The target is a flavin reductase like domain-containing protein.

Target sequence: MNAERFRDVMASFPSGVVVLTAFGHDSQPRGLTVSAFCAVSLEPPLALACIDKTSNTLPAVEHTGGFTANILAAGREQLARRMATKVTDKFDSIRWRRPNSPIGGPILEEDAAAYAVCTLRDTIEAGDHWVLVGLVTEGDHREGVAPMIFSRRGYHGLND

Starting nanobody, numbered sequentially along the chain: QVQLVESGGGLVQAGGSLRLSCAASGYISNTLQDGWFRQAPGKEREGVAAMISRNGNALYADSVKGRFTISRDKGKNTVYLQMDSLKPEDTATYYCAALSLDYNKRAFDHWGQGTQVTVSS

Structure prediction before any mutation:
Amino acid sequence: MNAERFRDVMASFPSGVVVLTAFGHDSQPRGLTVSAFCAVSLEPPLALACIDKTSNTLPAVEHTGGFTANILAAGREQLARRMATKVTDKFDSIRWRRPNSPIGGPILEEDAAAYAVCTLRDTIEAGDHWVLVGLVTEGDHREGVAPMIFSRRGYHGLND
Amino acid sequence: QVQLVESGGGLVQAGGSLRLSCAASGYISNTLQDGWFRQAPGKEREGVAAMISRNGNALYADSVKGRFTISRDKGKNTVYLQMDSLKPEDTATYYCAALSLDYNKRAFDHWGQGTQVTVSS
Repeated sequence: MNAERFRDVMASFPSGVVVLTAFGHDSQPRGLTVSAFCAVSLEPPLALACIDKTSNTLPAVEHTGGFTANILAAGREQLARRMATKVTDKFDSIRWRRPNSPIGGPILEEDAAAYAVCTLRDTIEAGDHWVLVGLVTEGDHREGVAPMIFSRRGYHGLND
Repeated sequence: QVQLVESGGGLVQAGGSLRLSCAASGYISNTLQDGWFRQAPGKEREGVAAMISRNGNALYADSVKGRFTISRDKGKNTVYLQMDSLKPEDTATYYCAALSLDYNKRAFDHWGQGTQVTVSS
């Protein structure tokens, strides 16, 4: 199957939009928009995310042994697009806070509908990506805040 | 069941040093991280240092970076927190913690009872 057809098939699967974050060696924030994120297990509480091998966020995840998954709220399309790029000033215009633990990256408090701070349990090499299996150690959600949906190559709200 | 026990807390003058120890009553397998947390009266518990098992890296809260050092003695199953250049703001109850998976892959948070550190001006 060629790459174009594969993208067409996968575009038919609706997903949430997640910004994975971690702090780099320089203690500066790193982040990347992903759509490959899901729950894995309840006991223990595991989630997974897939990250491109060439991402500038991957070294930060490896260095700290963890990441934060920020499940974006509806209406944050520009933020999602910005965090999908490799620009160096991604975090200059957004509000974030640190997790309670030194592990994990910025919690995007105002832009996330929910977040999960994860300690890496496993990494699995899979083609041009790594599968990151994270043990969720800290998290919360915002009551009444709708998540953003990615479907058919576009961003949507739940009840729009 | 594994228990964690902290020792080495006490009263020290500002600028002084203390070394906290965290001993486990048994072997903890599949540890993902070891850490030190602190809680001052009326404040939430905060993480101050962590040691990541997968790569051996140490991470620190900004407030203690350059002053505190976490380390592990693999032979004794003991985790340490060396605290240098102590400030009155470091006054808190200090807890050690370990996050592990058992053979059934269930996650366990192991916590000590805490040890008091008081830094006088």

All structures and effects on binding described here are computed predictions that have not been tested by experiment.

## Variant 1

Binder R54 rests against target L120, while binder R106 only grazes target P44. What happens when R54Y and R106M remove both charges?

The pair is predicted to be very damaging, and the starting design remains the template, the best design so far. No reliable binding arrangement emerges, so contacts cannot show which mutation is responsible.

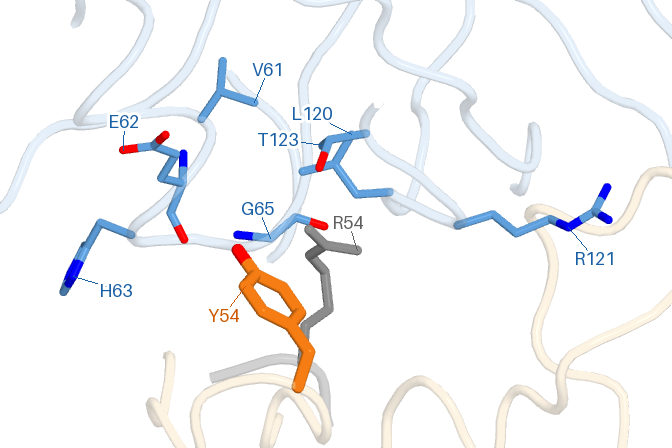
R54Y overlaid on the template's pose, with the old side chain gray, the new one orange, and target residues including L120 and R121 blue. These views use one predicted model apiece and draw its polar contacts as dashes; only those that persist from model to model count as bonds in the text.

## Variant 2

Binder I52 touches target I103, binder K105 lies near the likewise positive target R121, and binder R106 brushes target P44. How do I52V, K105N and R106K fare together?

This variant outperforms the template in silico and replaces it. V52 meets target T64, N105 hydrogen-bonds to target R121, and K106 has no lasting contact. Relief of charge repulsion is a plausible reason, though no mutation is tested alone.

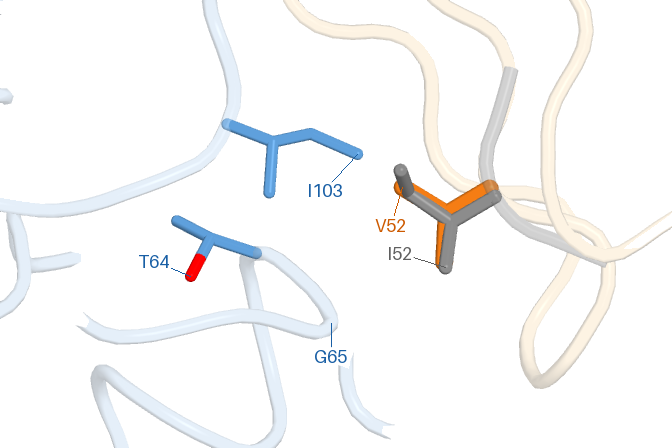
I52V beside target T64, G65 and I103.

## Variant 3

In the binder's CDR2, R54 contacts target L120, and L59 lies against target T64, P102 and I103. Do the rings introduced by R54F and L59H suit these sites?

Together they are predicted to destabilize the complex severely, and both are discarded. The nanobody cannot be placed with confidence, leaving the cause open.

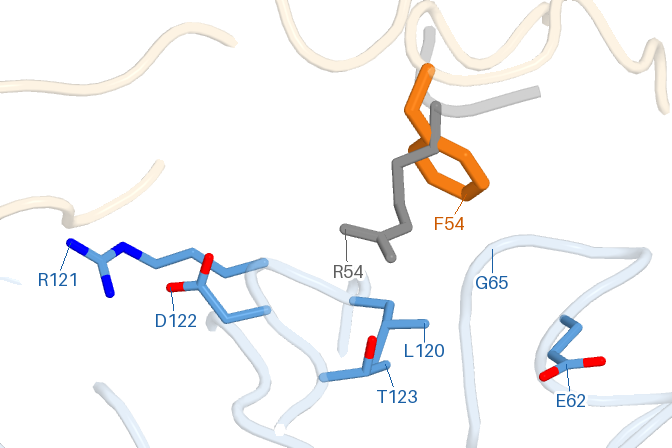
R54F overlaid on the template's pose, near target L120, D122 and T123.

## Variant 4

L59W enlarges the binder residue touching target T64, P102 and I103, while L101I reshapes the CDR3 residue on target R121. What follows?

The variant underperforms badly in silico and is dropped. With no dependable model of the complex, crowding by tryptophan is only a guess.

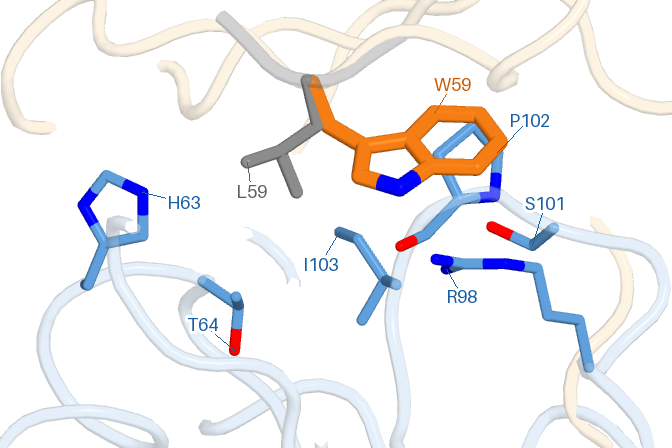
L59W overlaid on the template's pose, near target T64, P102 and I103.

## Variant 5

Binder L59 covers target T64, P102 and I103, binder L99 sits on target T119 and L135, and binder N105 hydrogen-bonds to target R121. What is the net effect of L59I, L99A and N105L?

The mutations are predicted to be tolerated without clear gain, so the template stays. I59 contacts target H63, T64 and P102, A99 scarcely reaches target L135 and T137, and L105 loses the hydrogen bond. Binder A107 also leaves target L135. New contacts may compensate: binder L32 with target R121 and L135, and binder F37 with target N100.

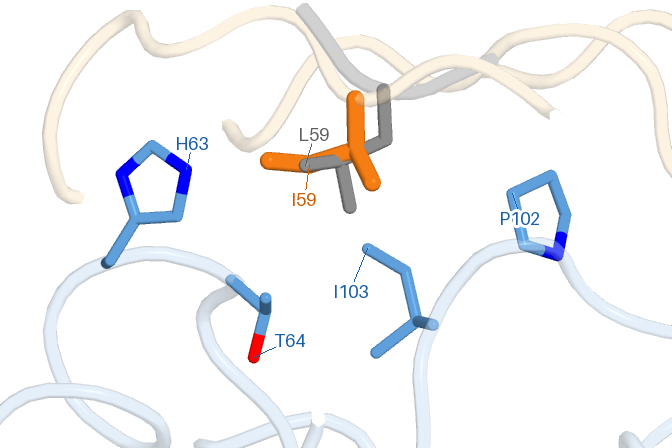
L59I among target H63, T64, P102 and I103.

## Variant 6

Binder Q33 touches target I103 and hydrogen-bonds to target T119. Binder N55 hydrogen-bonds to the helical backbone of target E62 and H63, and binder L59 meets target T64, P102 and I103. How does the complex respond to Q33L, N55K and L59V?

Binding is predicted to weaken sharply, and none is kept. No convincing pose remains, perhaps because two hydrogen-bonding side chains are replaced at once.

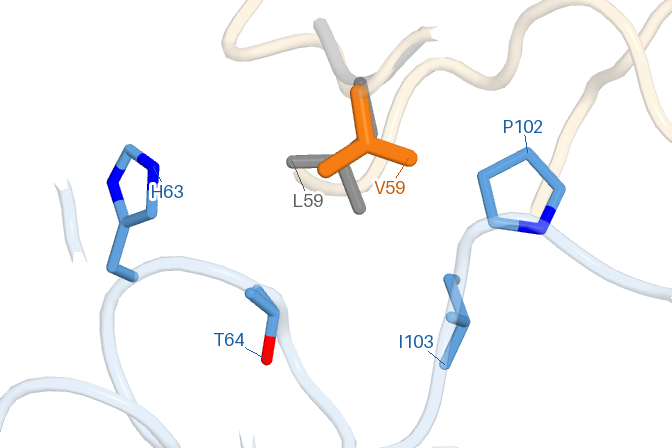
L59V overlaid on the template's pose, near target T64, P102 and I103.

## Variant 7

What if Q33Y alone replaces the CDR1 glutamine that touches target I103 and hydrogen-bonds to target T119?

Tyrosine is predicted to stabilize the complex and joins the template. It gives up the hydrogen bond but lies against target P102 and I103. Binder F37 also gains contact with that proline, while binder L59 loses it. Aromatic rings often pack well on proline, which may outweigh the lost bond.

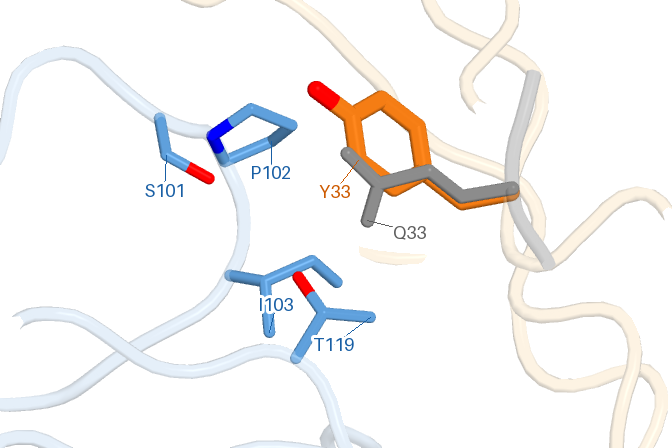
Q33Y with target S101, P102, I103 and T119.

## Variant 8

In the binder's CDR3, L99 rests on target T119 and L135, L101 meets target R121, and K106 skims target E43. Where do L99I, L101Y and K106M lead?

They are predicted to be highly damaging and are set aside. I99 retains only a glancing contact with target L135, while Y101 stays on target R121. M106 settles on target E43, and binder A107 reaches target P44. Looser packing at position 99 is an incomplete explanation, since the variant containing L99A is tolerated.

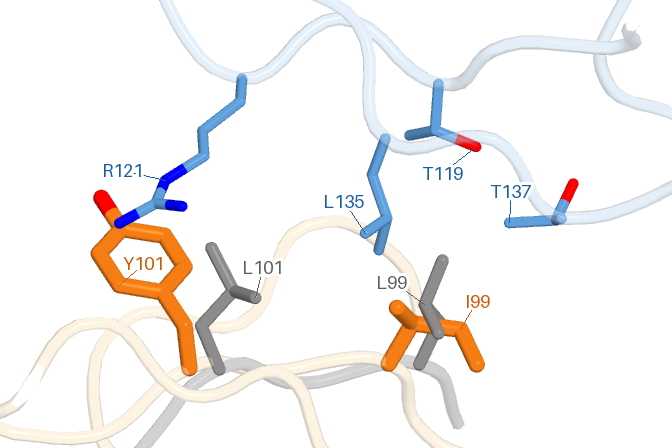
L99I and L101Y facing target T119, R121, L135 and T137.

## Variant 9

Neither N30 nor T31 in the binder's CDR1 holds a steady contact with the target. Do N30G and T31V make a difference?

They are predicted to be advantageous, and both enter the template. The new residues have no steady contacts either, so the interface does not explain the gain. An effect on loop shape is possible.

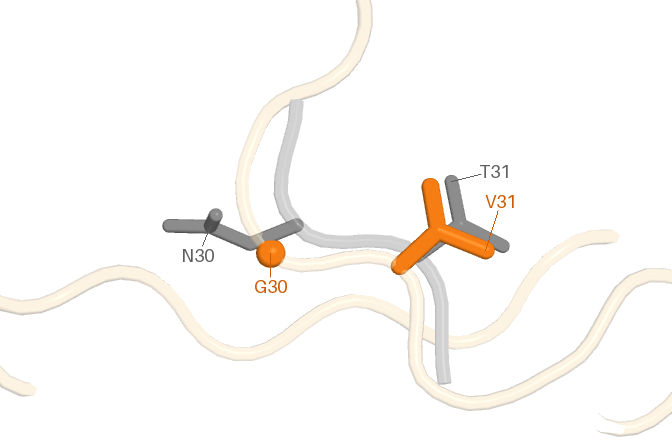
N30G and T31V, with no target residue close enough to draw.

## Variant 10

Binder R54 now hydrogen-bonds to target T123 as well as touching target L120, and binder L59 lies on target H63 and T64. What comes of R54M and L59S?

A large loss of binding is predicted, with no trustworthy pose, and the template stands. Methionine cannot reproduce arginine's hydrogen bonding and serine offers little nonpolar surface, so either could contribute.

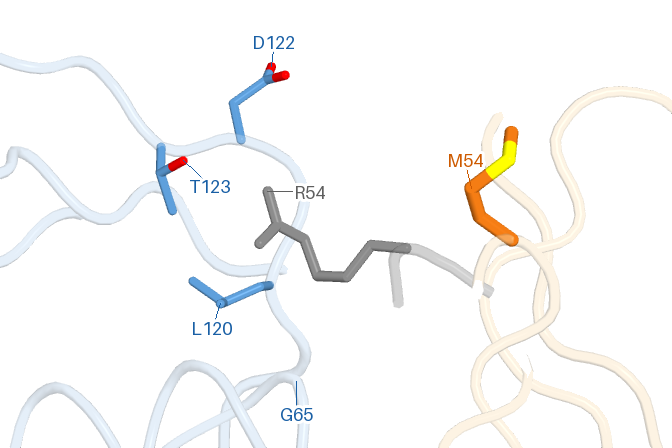
R54M overlaid on the template's pose, near target L120 and T123.

## Variant 11

Binder Y33 contacts target P102 and I103, binder V52 meets target T64, and binder R54 engages target L120 and T123. How do Y33L, V52H and R54S compare?

This combination greatly underperforms the template in silico and is rejected. Its placement is uncertain, and the effects of the three mutations cannot be separated.

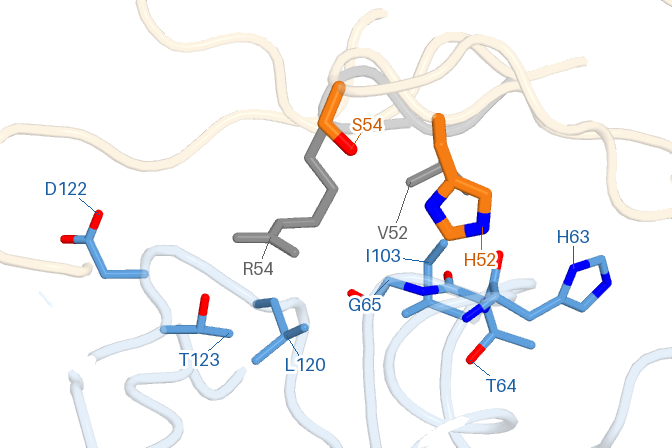
R54S and V52H overlaid on the template's pose, near target T64, L120 and T123.

## Variant 12

Binder Y33 lies on target P102 and I103, binder Y103 has no stable partner, and binder N105 now touches target P44. What do the conservative mutations Y33F, Y103F and N105Q do?

They are predicted to destabilize the complex markedly and are not retained. F33 keeps target I103 but loses P102, F103 remains unengaged, and Q105 hardly reaches target P44. Binder N57 stops packing against target H63, although binder G47 regains a backbone hydrogen bond to target N100. The hydroxyl of Y33 may help seat its ring, but this variant does not isolate it.

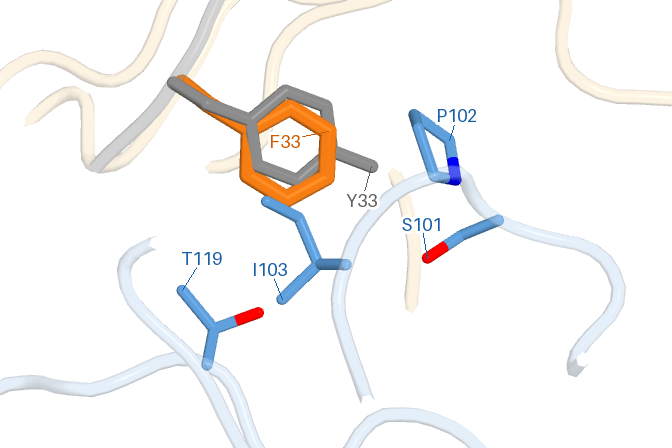
Y33F near target P102, I103 and T119.

## Variant 13

Binder Y103 makes no persistent contact with the target. Does adding a negative charge through Y103E matter?

The mutation is predicted to be roughly neutral, leaving the template unchanged. E103 finds no steady partner either, which probably explains the indifference.

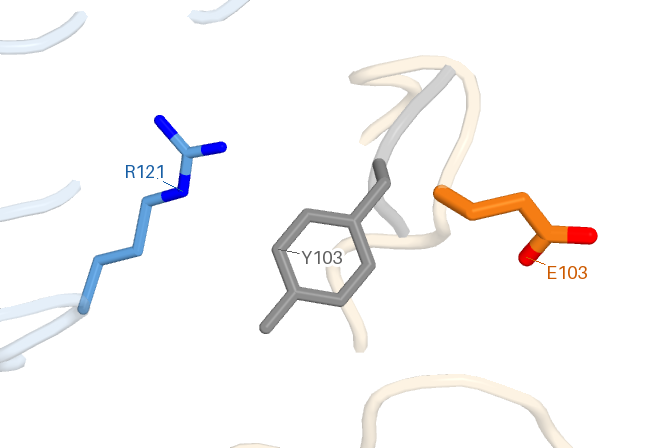
Y103E shown with target R121.

## Variant 14

Binder L101 sits against target P44 and R121, while binder D109 lacks a regular contact. What results from L101I with D109I?

The pair is predicted to strengthen binding and is carried forward. I101 keeps both contacts and adds target L135, while I109 stays unengaged. Isoleucine's branching may fit this patch better, though D109I could contribute indirectly. The result also points to L59W as the likelier problem in variant 4.

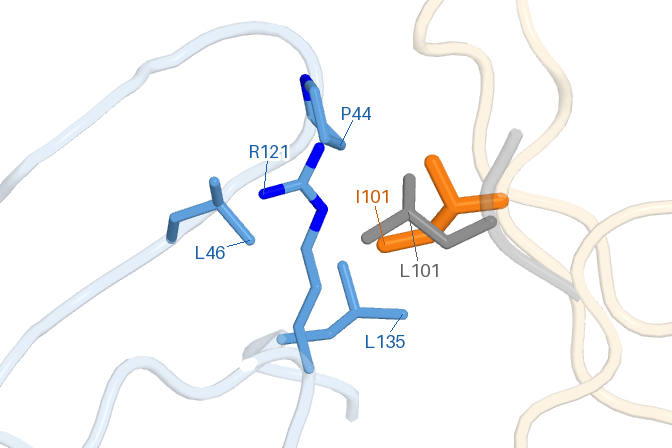
L101I among target P44, L46, R121 and L135.

## Variant 15

Binder Y33 spans target P102 and I103. Can another hydrophobic side chain do that job, with Y33L as the only mutation?

Leucine is predicted to weaken binding greatly, so tyrosine stays. L33 reaches only target I103, and binder F37 also loses target P102. As in the variant containing Y33F, lost contact with the proline accompanies the drop, suggesting that covering it matters.

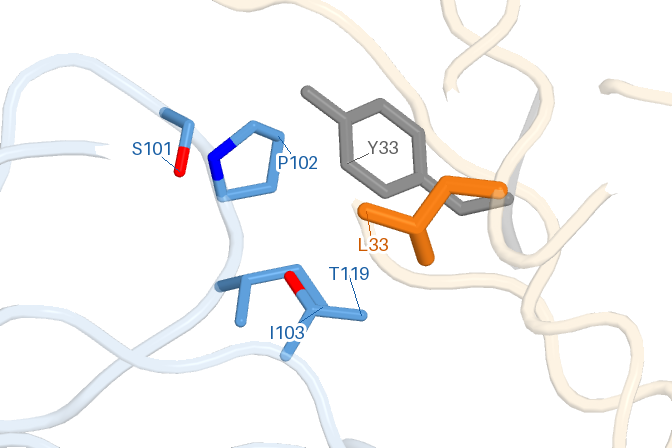
Y33L beside target P102, I103 and T119.

## Variant 16

Binder V52 touches target T64, binder S100 has no consistent contact, and binder I101 meets target P44, R121 and L135. What happens when V52I and I101L restore the starting residues alongside S100T?

The variant underperforms in silico, and the template is kept. I52 adds contact with target I103, T100 remains unengaged, and L101 loses target L135. That loss fits a preference for isoleucine at 101, although the other mutations may share responsibility.

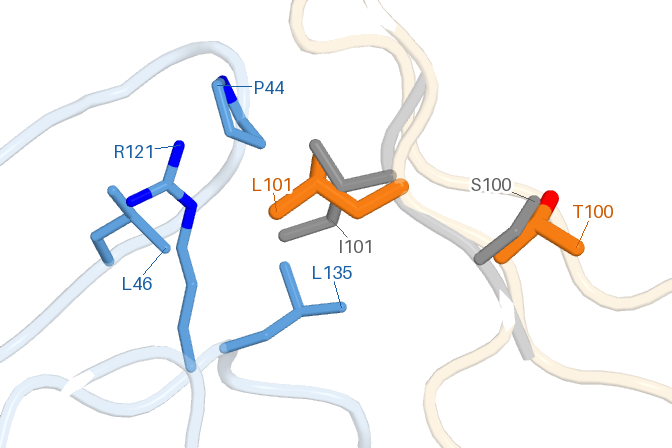
I101L and S100T with target P44, L46, R121 and L135.

## The resulting design

Variant 14 is the best overall and far outperforms the starting nanobody in silico. It carries N30G, T31V, Q33Y, I52V, L101I, K105N, R106K and D109I.

Final sequence: QVQLVESGGGLVQAGGSLRLSCAASGYISGVLYDGWFRQAPGKEREGVAAMVSRNGNALYADSVKGRFTISRDKGKNTVYLQMDSLKPEDTATYYCAALSIDYNNKAFIHWGQGTQVTVSS

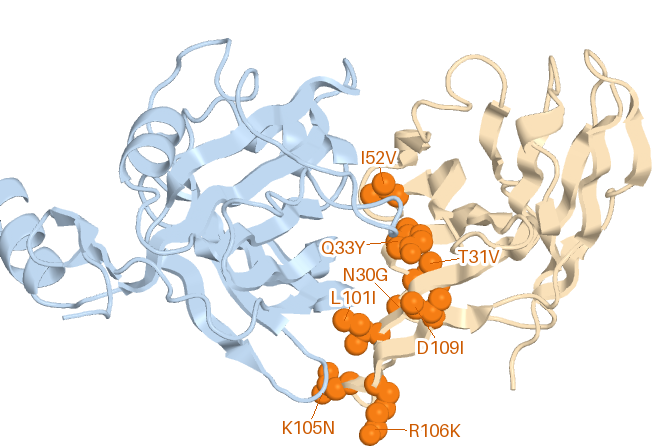
The final complex, with the target pale blue, the binder pale orange, and side chains that differ from the start as orange spheres.

The predictions most clearly favor tyrosine at binder position 33, covering target P102 and I103, with binder F37 and A50 also on the proline. They favor nonpolar side chains around target L135, supplied by binder L32, L99, I101 and A107, and probably an uncharged residue at binder position 105.

In the favored CDR2, V52 and L59 provide aliphatic packing on target T64, N55 and N57 hydrogen-bond to the target helix, and R54 engages target L120 and T123. The binder's framework adds a salt bridge from D62 to target R98 and hydrogen bonds from G47 and K65 to target N100 and S27, respectively.

The models argue against leucine at binder position 33. They also discourage replacing R54, or exchanging L59 for anything tried except isoleucine, although those warnings rest entirely on combined mutations.